Nanobody substitutions against 3-dehydroquinate dehydratase

Target, 3-dehydroquinate dehydratase from Gammaproteobacteria: MTILLIRHTPSNAVPDASPLPLPARVAGHRLACRDCDSLPALVRCLQRAQRSRPALVLIATAAVDAPQWARYGQALRTALEDLPAPYIEMASNDDDALDEHLHPQHAPAARVVCSSGRQDACRLSLAIAAHRLQAVEG

Starting nanobody: QVQLVESGGGMVQPGGSLRLSCAASGFTFSGYYMSWVRRAPGKGPEWVSTIFDEPGNINYADSVKGRFTISRDNAKNTLYLQMNSLKPEDTALYYCAALSLDNLYPHWGQGTQVTVSS

Modelled complex:
């Protein structure tokens, strides 16, 4: 089974050449990662996840300005609501969380905010995902 | 050998409080992500909370936020869950779990029963 990590890194952000190294597997599940540089790309990643049906989705969010929320928010909310898997949001602050802006009826299984940065949020989110998925087997 | 032993469960009326403990041995406790997971009768397991270090790396399920507090004492190799304002839907077998990202395999205790009924 697969855990899908989607990382939203807007194209206007300074890219990190070597961010967090990711394990190939978490609790016996393959970790797949996809990078998205825009909200429409994030919508497409979520729509693919609706069909590929991962066991769990992790979404690393980033700052988005108000015109982008106005333009793409409805499509993004629909993509989250149609997701058949649980998902965890991870961010460096609450304002970056999708749930804070969209309030989808399919709420995140957890919202992980670490003020120390998105890498710490990612580590904590992977631990939550591992315990959540391994407990289903036990 | 990794061992996790939960204690502190029991019967309590709605609105009551309990404190769960998990005694850990056989690994470097401070390097592990520690979790509470619960399983209600006839239901699948539900993740409750995870902690790595205090104060900054703590997260809770929405169903328990504001009522439950996870903590750890690395000197005593012990994980805690303070449960306040308990509700009947909190009735479950509560498991302690441990994970290092280096080994990527969760370890589980045997669980402690919490029953909330009027």
């Amino acid at each position: 089974m697969t855990i899908l990590l989607i990382r939203h890194t807007p194209s206007n952000a300074v890219p990190d050449a070597s961010p967090l190294p990711l394990p190939a597997r978490v609790a016996g599940h393959r970790l797949a990662c996809r990078d998205c540089d825009s909200l429409p790309a994030l919508v497409r990643c979520l729509q693919r996840a609706q069909r590929s049906r991962p066991a769990l989705v992790l979404i690393a969010t980033a700052a988005v300005d108000a015109p982008q929320w106005a333009r793409y928010g409805q499509a993004l909310r629909t993509a989250l609501e149609d997701l058949p898997a649980p998902y965890i949001e991870m961010a460096s602050n609450d304002d970056d969380a999708l749930d804070e802006h969209l309030h989808p009826q399919h709420a995140p299984a957890a919202r992980v905010v670490c003020s120390s940065g998105r890498q710490d949020a990612c580590r904590l989110s992977l631990a939550i995902a591992a315990h959540r998925l391994q407990a289903v087997e036990g | 050998q990794v061992q996790l032993v939960e204690s502190g469960g029991g019967m309590v009326q709605p609105g009551g409080s309990l404190r769960l403990s998990c005694a850990a041995s056989g690994f470097t406790f401070s390097g592990y992500y520690m979790s509470w997971v619960r399983r209600a009768p006839g239901k699948g397991p539900e993740w409750v909370s995870t902690i790595f270090d205090e104060p900054g790396n703590i997260n809770y399920a929405d169903s328990v936020k504001g009522r439950f507090t996870i903590s750890r004492d690395n000197a005593k190799n012990t994980l805690y869950l303070q449960m306040n304002s308990l509700k009947p839907e909190d009735t479950a077998l509560y498991y302690c779990a441990a994970l290092s990202l280096d080994n990527l395999y969760p370890h589980w205790g045997q669980g402690t029963q919490v029953t909330v009924s009027s």

The site centers on a target helix spanning D120 to R132. Binder Y33, W47, T50 and L99 cover its largely nonpolar face, including target L124, A127 and I128, while binder S35, A97 and W108 surround target H131. CDR2 reaches the neighboring target strand at R111, and CDR3 reaches a target loop at A27.

Numbering is sequential along each chain and follows no antibody scheme. All structures and binding outcomes here are computed, not measured. Each mutant is built on and compared with the reference, the best design so far.

Mutant 1. D102Y replaces a CDR3 aspartate that has no stable target contact. The result is a predicted loss. Y102 finds no partner either, and binder L99 and W108 lose their packing against target H131 and Q134, respectively, suggesting an indirect effect on the loop.

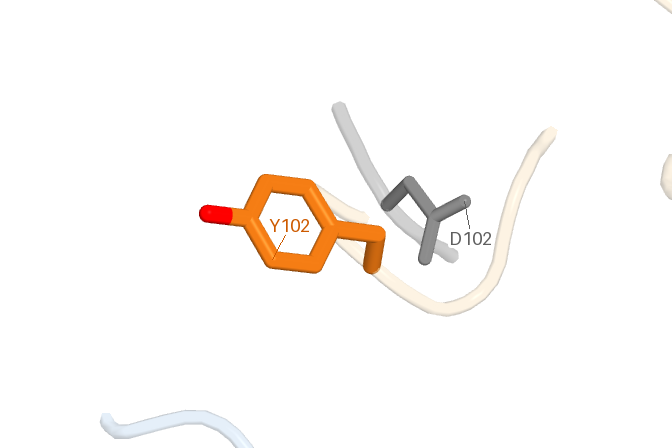
D102Y, with no target residue near enough to draw; close-ups show old side chains in gray, new ones in orange and target residues in blue. Each close-up shows one of several predicted models, with close polar atoms joined by dashes; some don't hold up in repeat predictions, and the text doesn't count them.

Mutant 2. N57W and I58V alter CDR2 residues that graze target L124, with N57 also near C114 and D120, while L101F changes a CDR3 contact with target R123. The set is computed to be strongly unfavorable. No reliable pose emerges, and either aromatic ring may be too bulky.

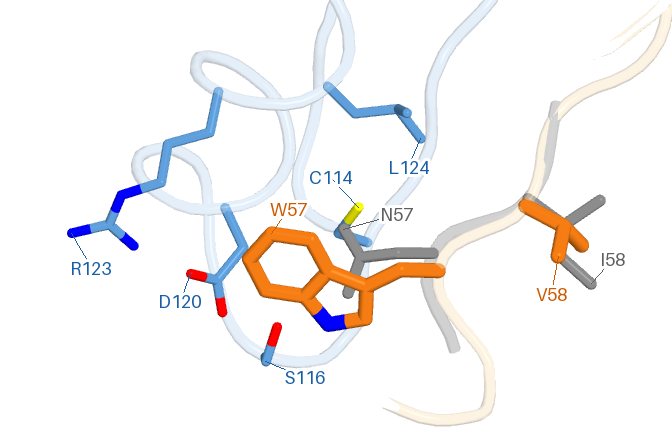
N57W and I58V beside target C114, S116, D120 and L124.

Mutant 3. A98E, L99I and Y105F all fall in CDR3. L99 rests against target A127, A130 and H131, while A98 and Y105 only brush H131 and Q134, respectively. A large predicted loss follows. The binding mode is uncertain, but a new charge at the loop's base could be costly.

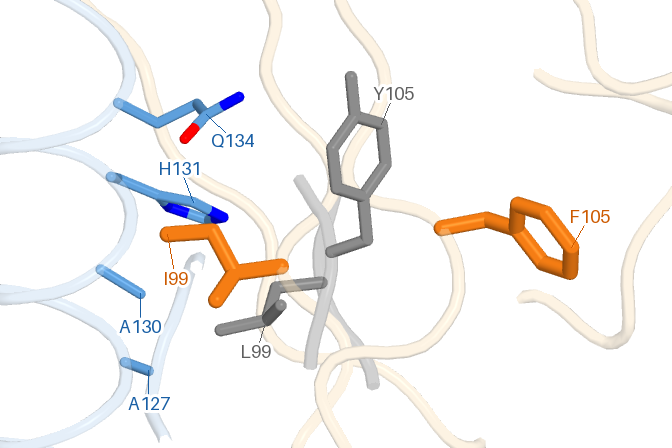
L99I and Y105F overlaid on the reference pose, with target A127, H131 and Q134.

Mutant 4. M34N changes a CDR1 residue without lasting target contact, and L99Y enlarges the leucine on target A127, A130 and H131. The pair is far inferior by the score, with no dependable placement. Tyrosine may crowd the helix, or asparagine may disturb the nanobody's core.

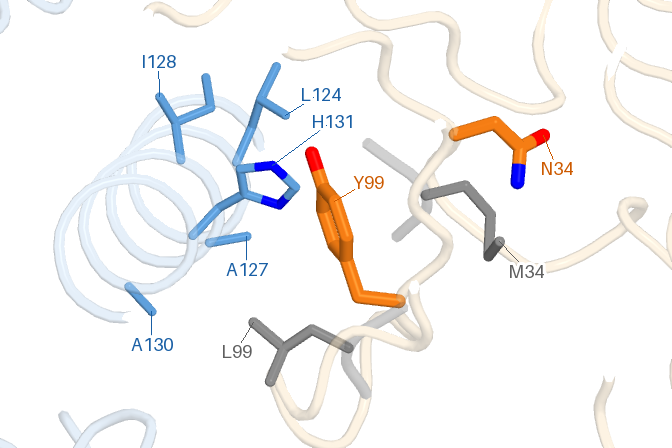
L99Y and M34N with target A127, A130 and H131.

Mutant 5. N57F and I58V revisit the CDR2 pair lying lightly against target L124. They are predicted to be strongly deleterious, and the complex is unresolved. Because this happens without L101F, an aromatic residue at 57 or the shared I58V could also account for mutant 2.

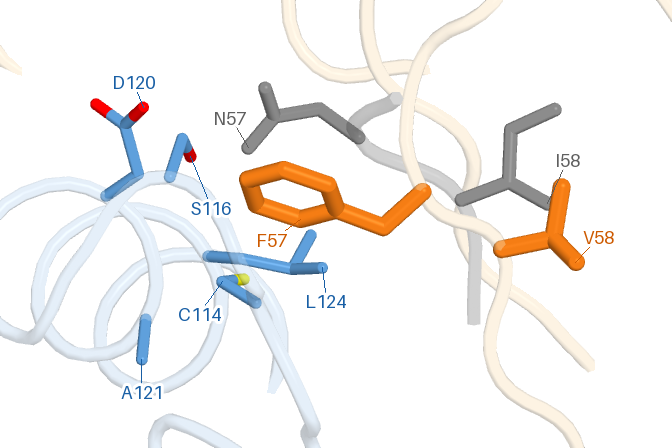
N57F and I58V near target C114, S116, D120 and L124.

Mutant 6. S35E replaces a hydrogen-bond partner of target H131, T50F enlarges a residue against target L124 and I128, and L101Q alters the contact with target R123. The predicted loss is large. No trustworthy pose remains, possibly because positions 35 and 50 have little spare room.

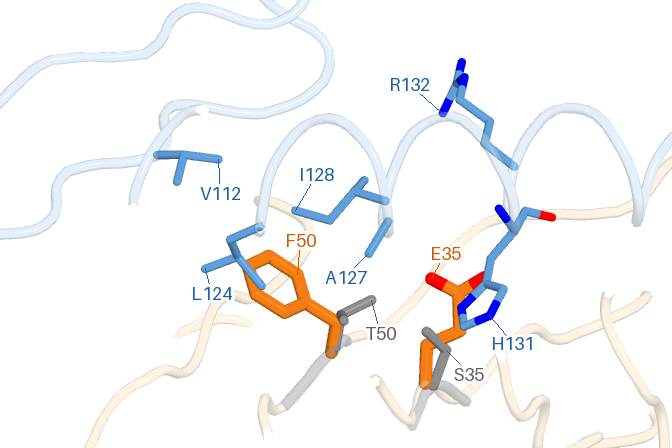
T50F and S35E overlaid on the reference pose, with target L124, I128 and H131.

Mutant 7. L104D and P106Q modify CDR3. L104 shares a backbone-to-backbone hydrogen bond with target A27, and P106 contacts target A27, A130, H131 and Q134. The pair gives a predicted gain and becomes the reference. D104 lies against target V26 and hydrogen-bonds to the backbone of A27 and G28, while Q106 keeps A27 and Q134 and adds a hydrogen bond to the latter. Binder L101 also reaches target L126, and binder D102 forms a salt bridge with target R123. Polar groups probably suit these target loops, although neither substitution is tested alone.

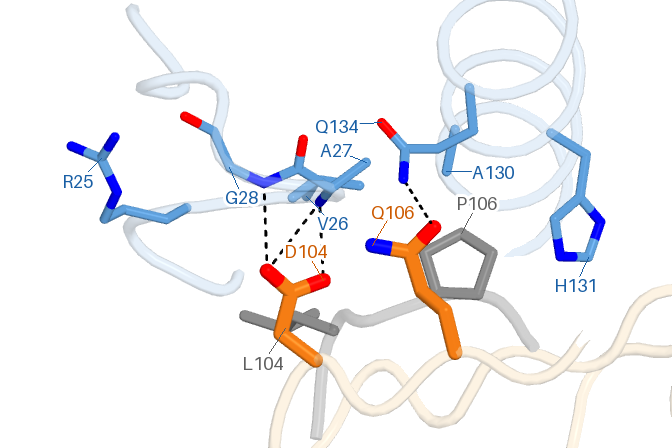
L104D and P106Q with target V26, A27, G28 and Q134.

Mutant 8. Y33R replaces the CDR1 ring lying across target R123, L124 and A127, and A97S adds a hydroxyl against target H131. This is computed to be highly unfavorable. With no credible pose, repulsion between the new arginine and target R123 is only a plausible explanation.

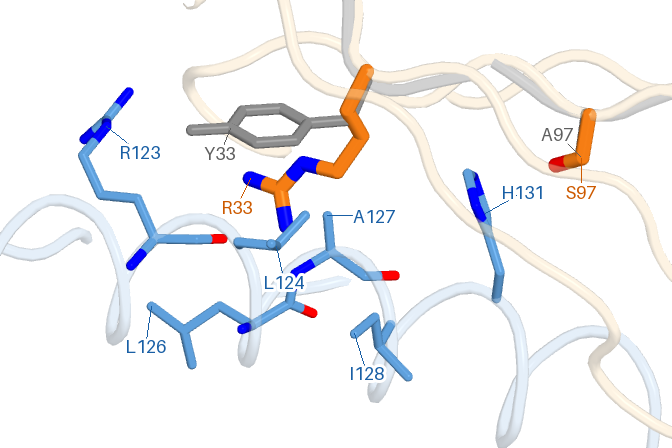
Y33R and A97S overlaid on the reference pose, with target R123, L124, A127 and H131.

Mutant 9. D102Y returns, now removing an aspartate that pairs with target R123. It is predicted to be beneficial and is carried forward. Y102 makes no persistent target contact, but binder D104 gains packing against target A27. The contacts do not fully explain the gain; the contrast with mutant 1 suggests that it depends on the loop carrying D104 and Q106.

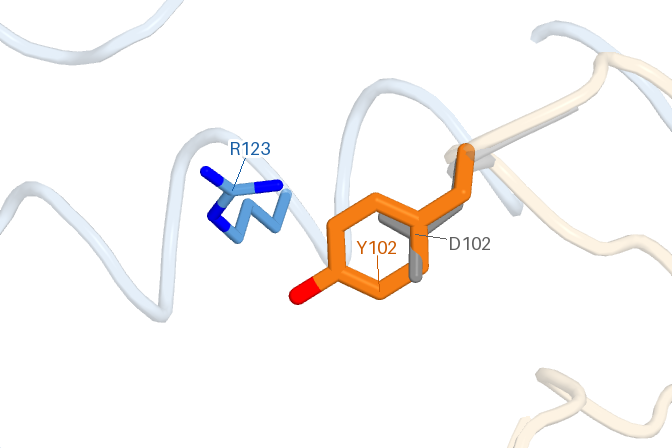
D102Y beside target R123.

Mutant 10. A97R, L99T and Q106L alter CDR3, where A97 meets target H131, L99 meets A127 and H131, and Q106 meets Q134. The mutant is far inferior by the score and cannot be placed reliably. Arginine may simply not fit the space alanine occupies.

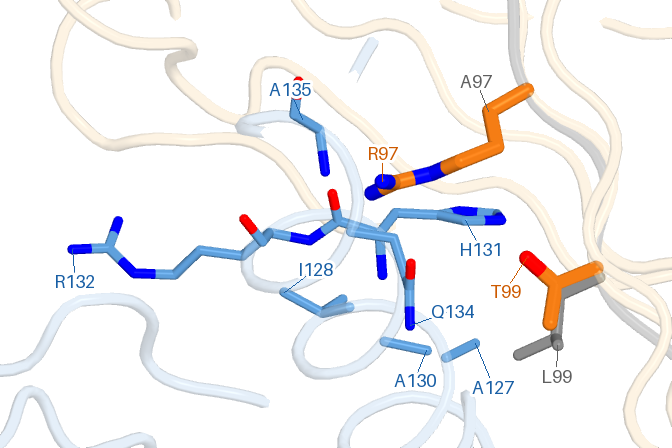
L99T and A97R overlaid on the reference pose, with target A127, H131 and Q134.

Mutant 11. N59W and D104Y replace residues that hydrogen-bond to the target backbone, N59 at R111 and D104 at A27 and G28. The outcome is a large predicted loss. No convincing complex forms, perhaps because large rings cannot reproduce the bonding geometry of short polar side chains.

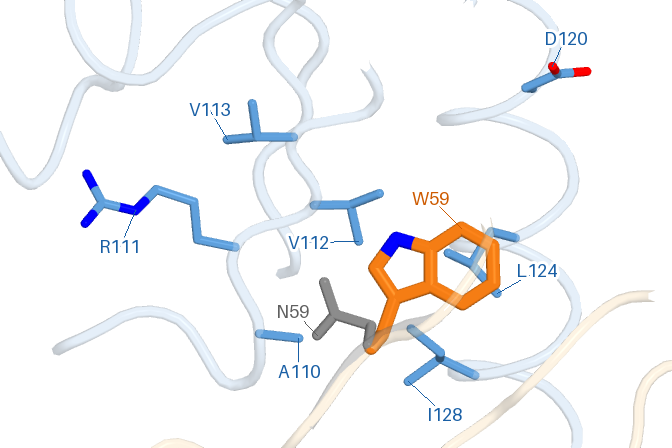
N59W overlaid on the reference pose, with target R111, V112 and I128.

Mutant 12. Y33F removes the hydroxyl from the ring on target R123, L124 and A127, and L99F enlarges the residue on target A127 and H131. Together they are predicted to be strongly deleterious. Both retain their partners, F99 adds target A130, and binder Q106 hydrogen-bonds to the A130 backbone, while binder D104 loses its packing on target A27. These modest shifts do not explain so large a loss.

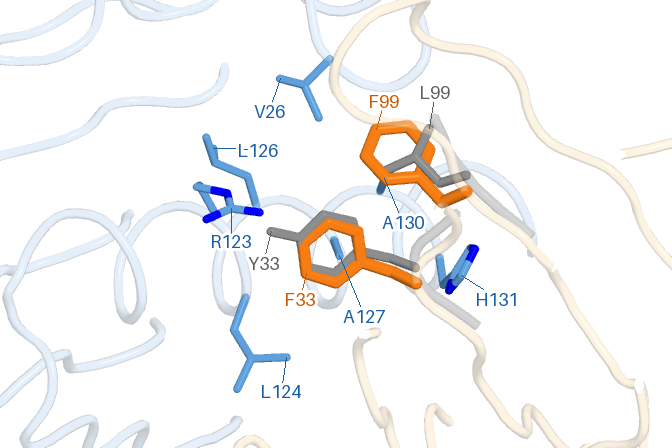
Y33F and L99F with target R123, L124, A127, A130 and H131.

Mutant 13. Y33Q, N59L and D104Y change the ring on the target helix and the residues bonded to the target backbone at R111, A27 and G28. The combination is computed to be very unfavorable, leaving the pose uncertain. Lost aromatic packing and lost hydrogen bonds could both contribute.

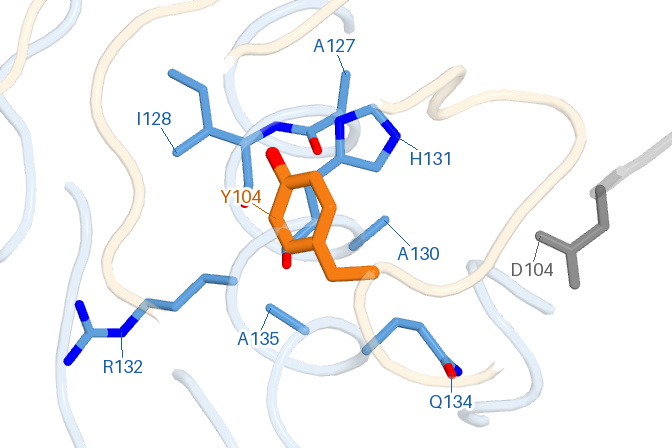
D104Y overlaid on the reference pose, with target A130, H131 and Q134.

Mutant 14. Y33W expands the ring on target R123, L124 and A127, while N59I replaces the amide that bonds to target R111 and touches V112 and I128. A large loss is predicted, without a clear binding mode. Isoleucine's side chain cannot hydrogen-bond, and tryptophan may be oversized.

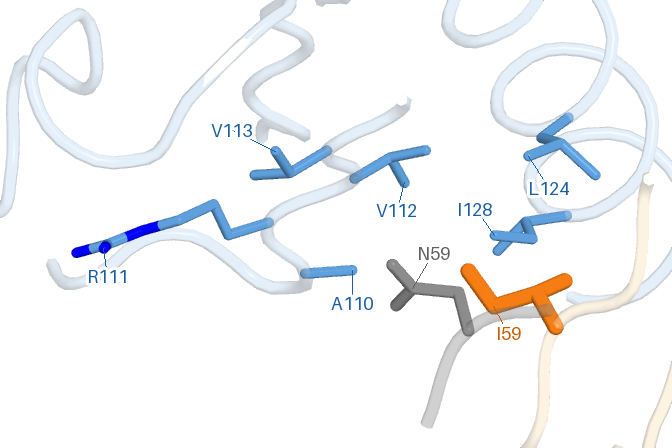
N59I with target R111, V112 and I128.

Mutant 15. I58T changes a marginal contact with target L124, and L101Y replaces a leucine now against target V26 and R123. By the score, the pair is greatly inferior. Its placement is unreliable; tyrosine may crowd the target, or threonine may weaken CDR2's internal packing.

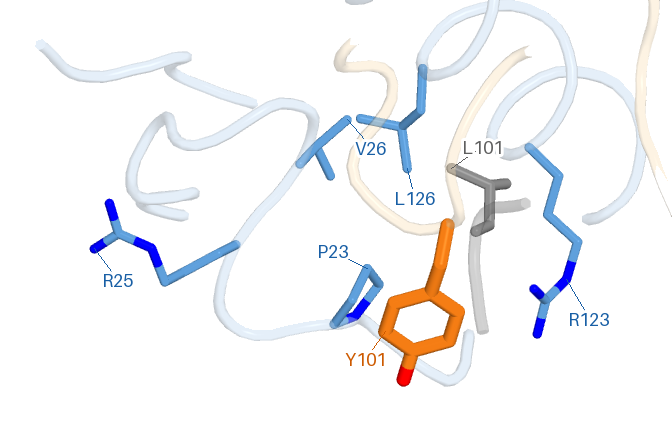
L101Y overlaid on the reference pose, with target V26, R123 and L126.

Mutant 16. S35T, A98S and L99V surround target H131, which S35 hydrogen-bonds to, A98 grazes and L99 contacts along with A127. The set is predicted to be neutral and is not retained. T35 and V99 preserve those contacts, the S98 backbone bonds to H131, and binder Q106 gains contacts with target A130 and H131. Conservative changes appear tolerable here, but extra contacts need not bring a gain.

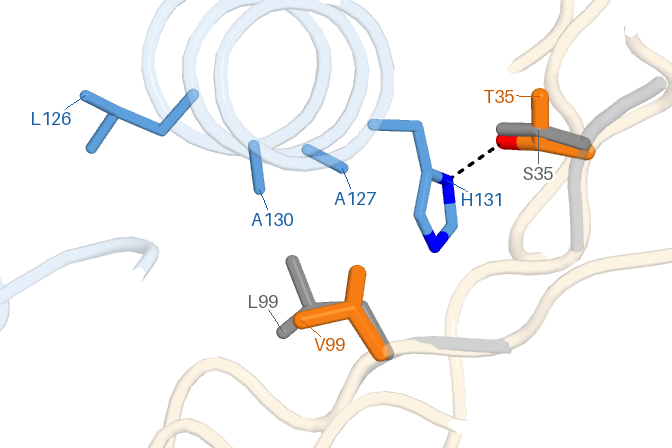
L99V and S35T with target A127, A130 and H131.

Mutant 17. Y33G removes the ring on target R123, L124 and A127, I58Y enlarges a residue skimming L124, and L99V shortens one on A127 and H131. The predicted loss is large, with no settled pose. Since mutant 16 tolerates L99V, Y33G or I58Y is the likelier cause.

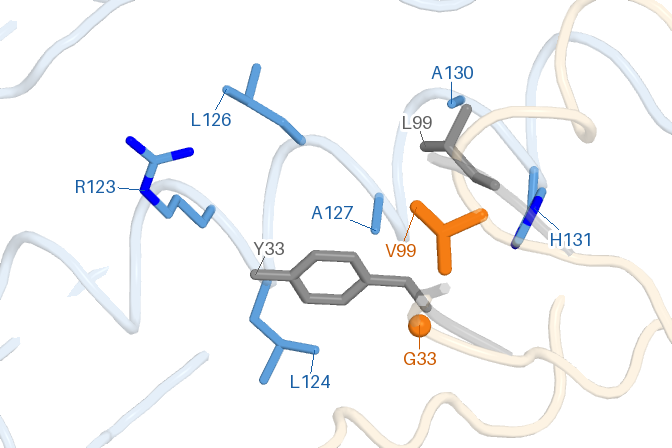
L99V and Y33G overlaid on the reference pose, with target R123, L124, A127 and H131.

Mutant 18. F52S, E54D and P55G change CDR2 residues that lack stable target contacts. The set is computed to be favorable and becomes the reference. S52 only brushes target L124, and D54 and G55 remain unengaged, but binder N57 now rests against target C114 and hydrogen-bonds to S116. Smaller residues and a more flexible turn may let the loop settle toward the target, though their contributions cannot be separated.

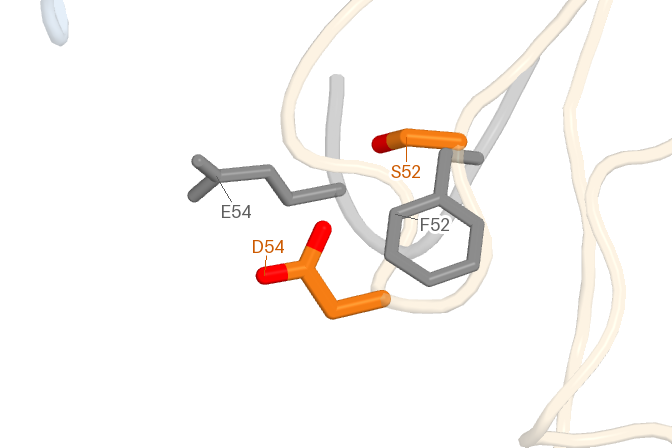
F52S and E54D, with no target residue near enough to draw.

Mutant 18 is the best design overall, carrying F52S, E54D, P55G, D102Y, L104D and P106Q. It shows a large predicted gain over the start, and its interface is modelled with confidence.

Final nanobody: QVQLVESGGGMVQPGGSLRLSCAASGFTFSGYYMSWVRRAPGKGPEWVSTISDDGGNINYADSVKGRFTISRDNAKNTLYLQMNSLKPEDTALYYCAALSLYNDYQHWGQGTQVTVSS

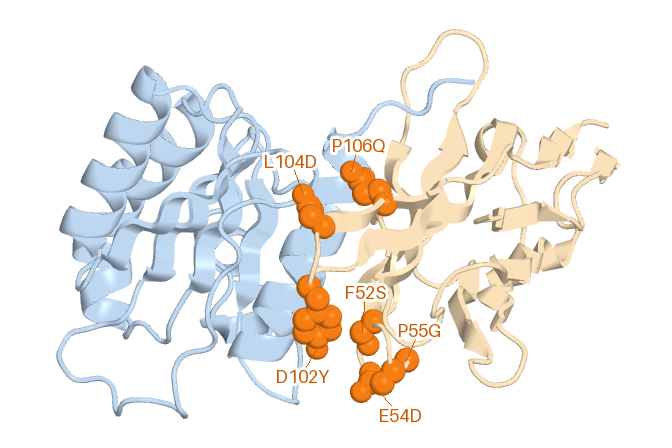
The final complex, with the target pale blue, the binder pale orange and side chains that differ from the start as orange spheres.

The predictions favor a binder that covers the target helix with tyrosine at 33, tryptophans at 47 and 108, compact residues at 35, 50 and 97, and aliphatic side chains at 99 and 101. A small hydroxyl-bearing residue at 35 keeps the hydrogen bond to target H131. Around this center they favor polar residues: binder N57 toward target S116, N59 toward the R111 backbone, D104 toward the A27 and G28 backbone, and Q106 against Q134. Binder positions with little direct contact (52, 54, 55 and 102) also merit attention, probably because they shape the loops.

The predictions disfavor designs that replace Y33 or I58, put large or charged residues around target H131, or place aromatic rings at binder positions 50, 57, 59, 99, 101 or 104. Those cautions come from combined substitutions, so the cost of each alone remains uncertain.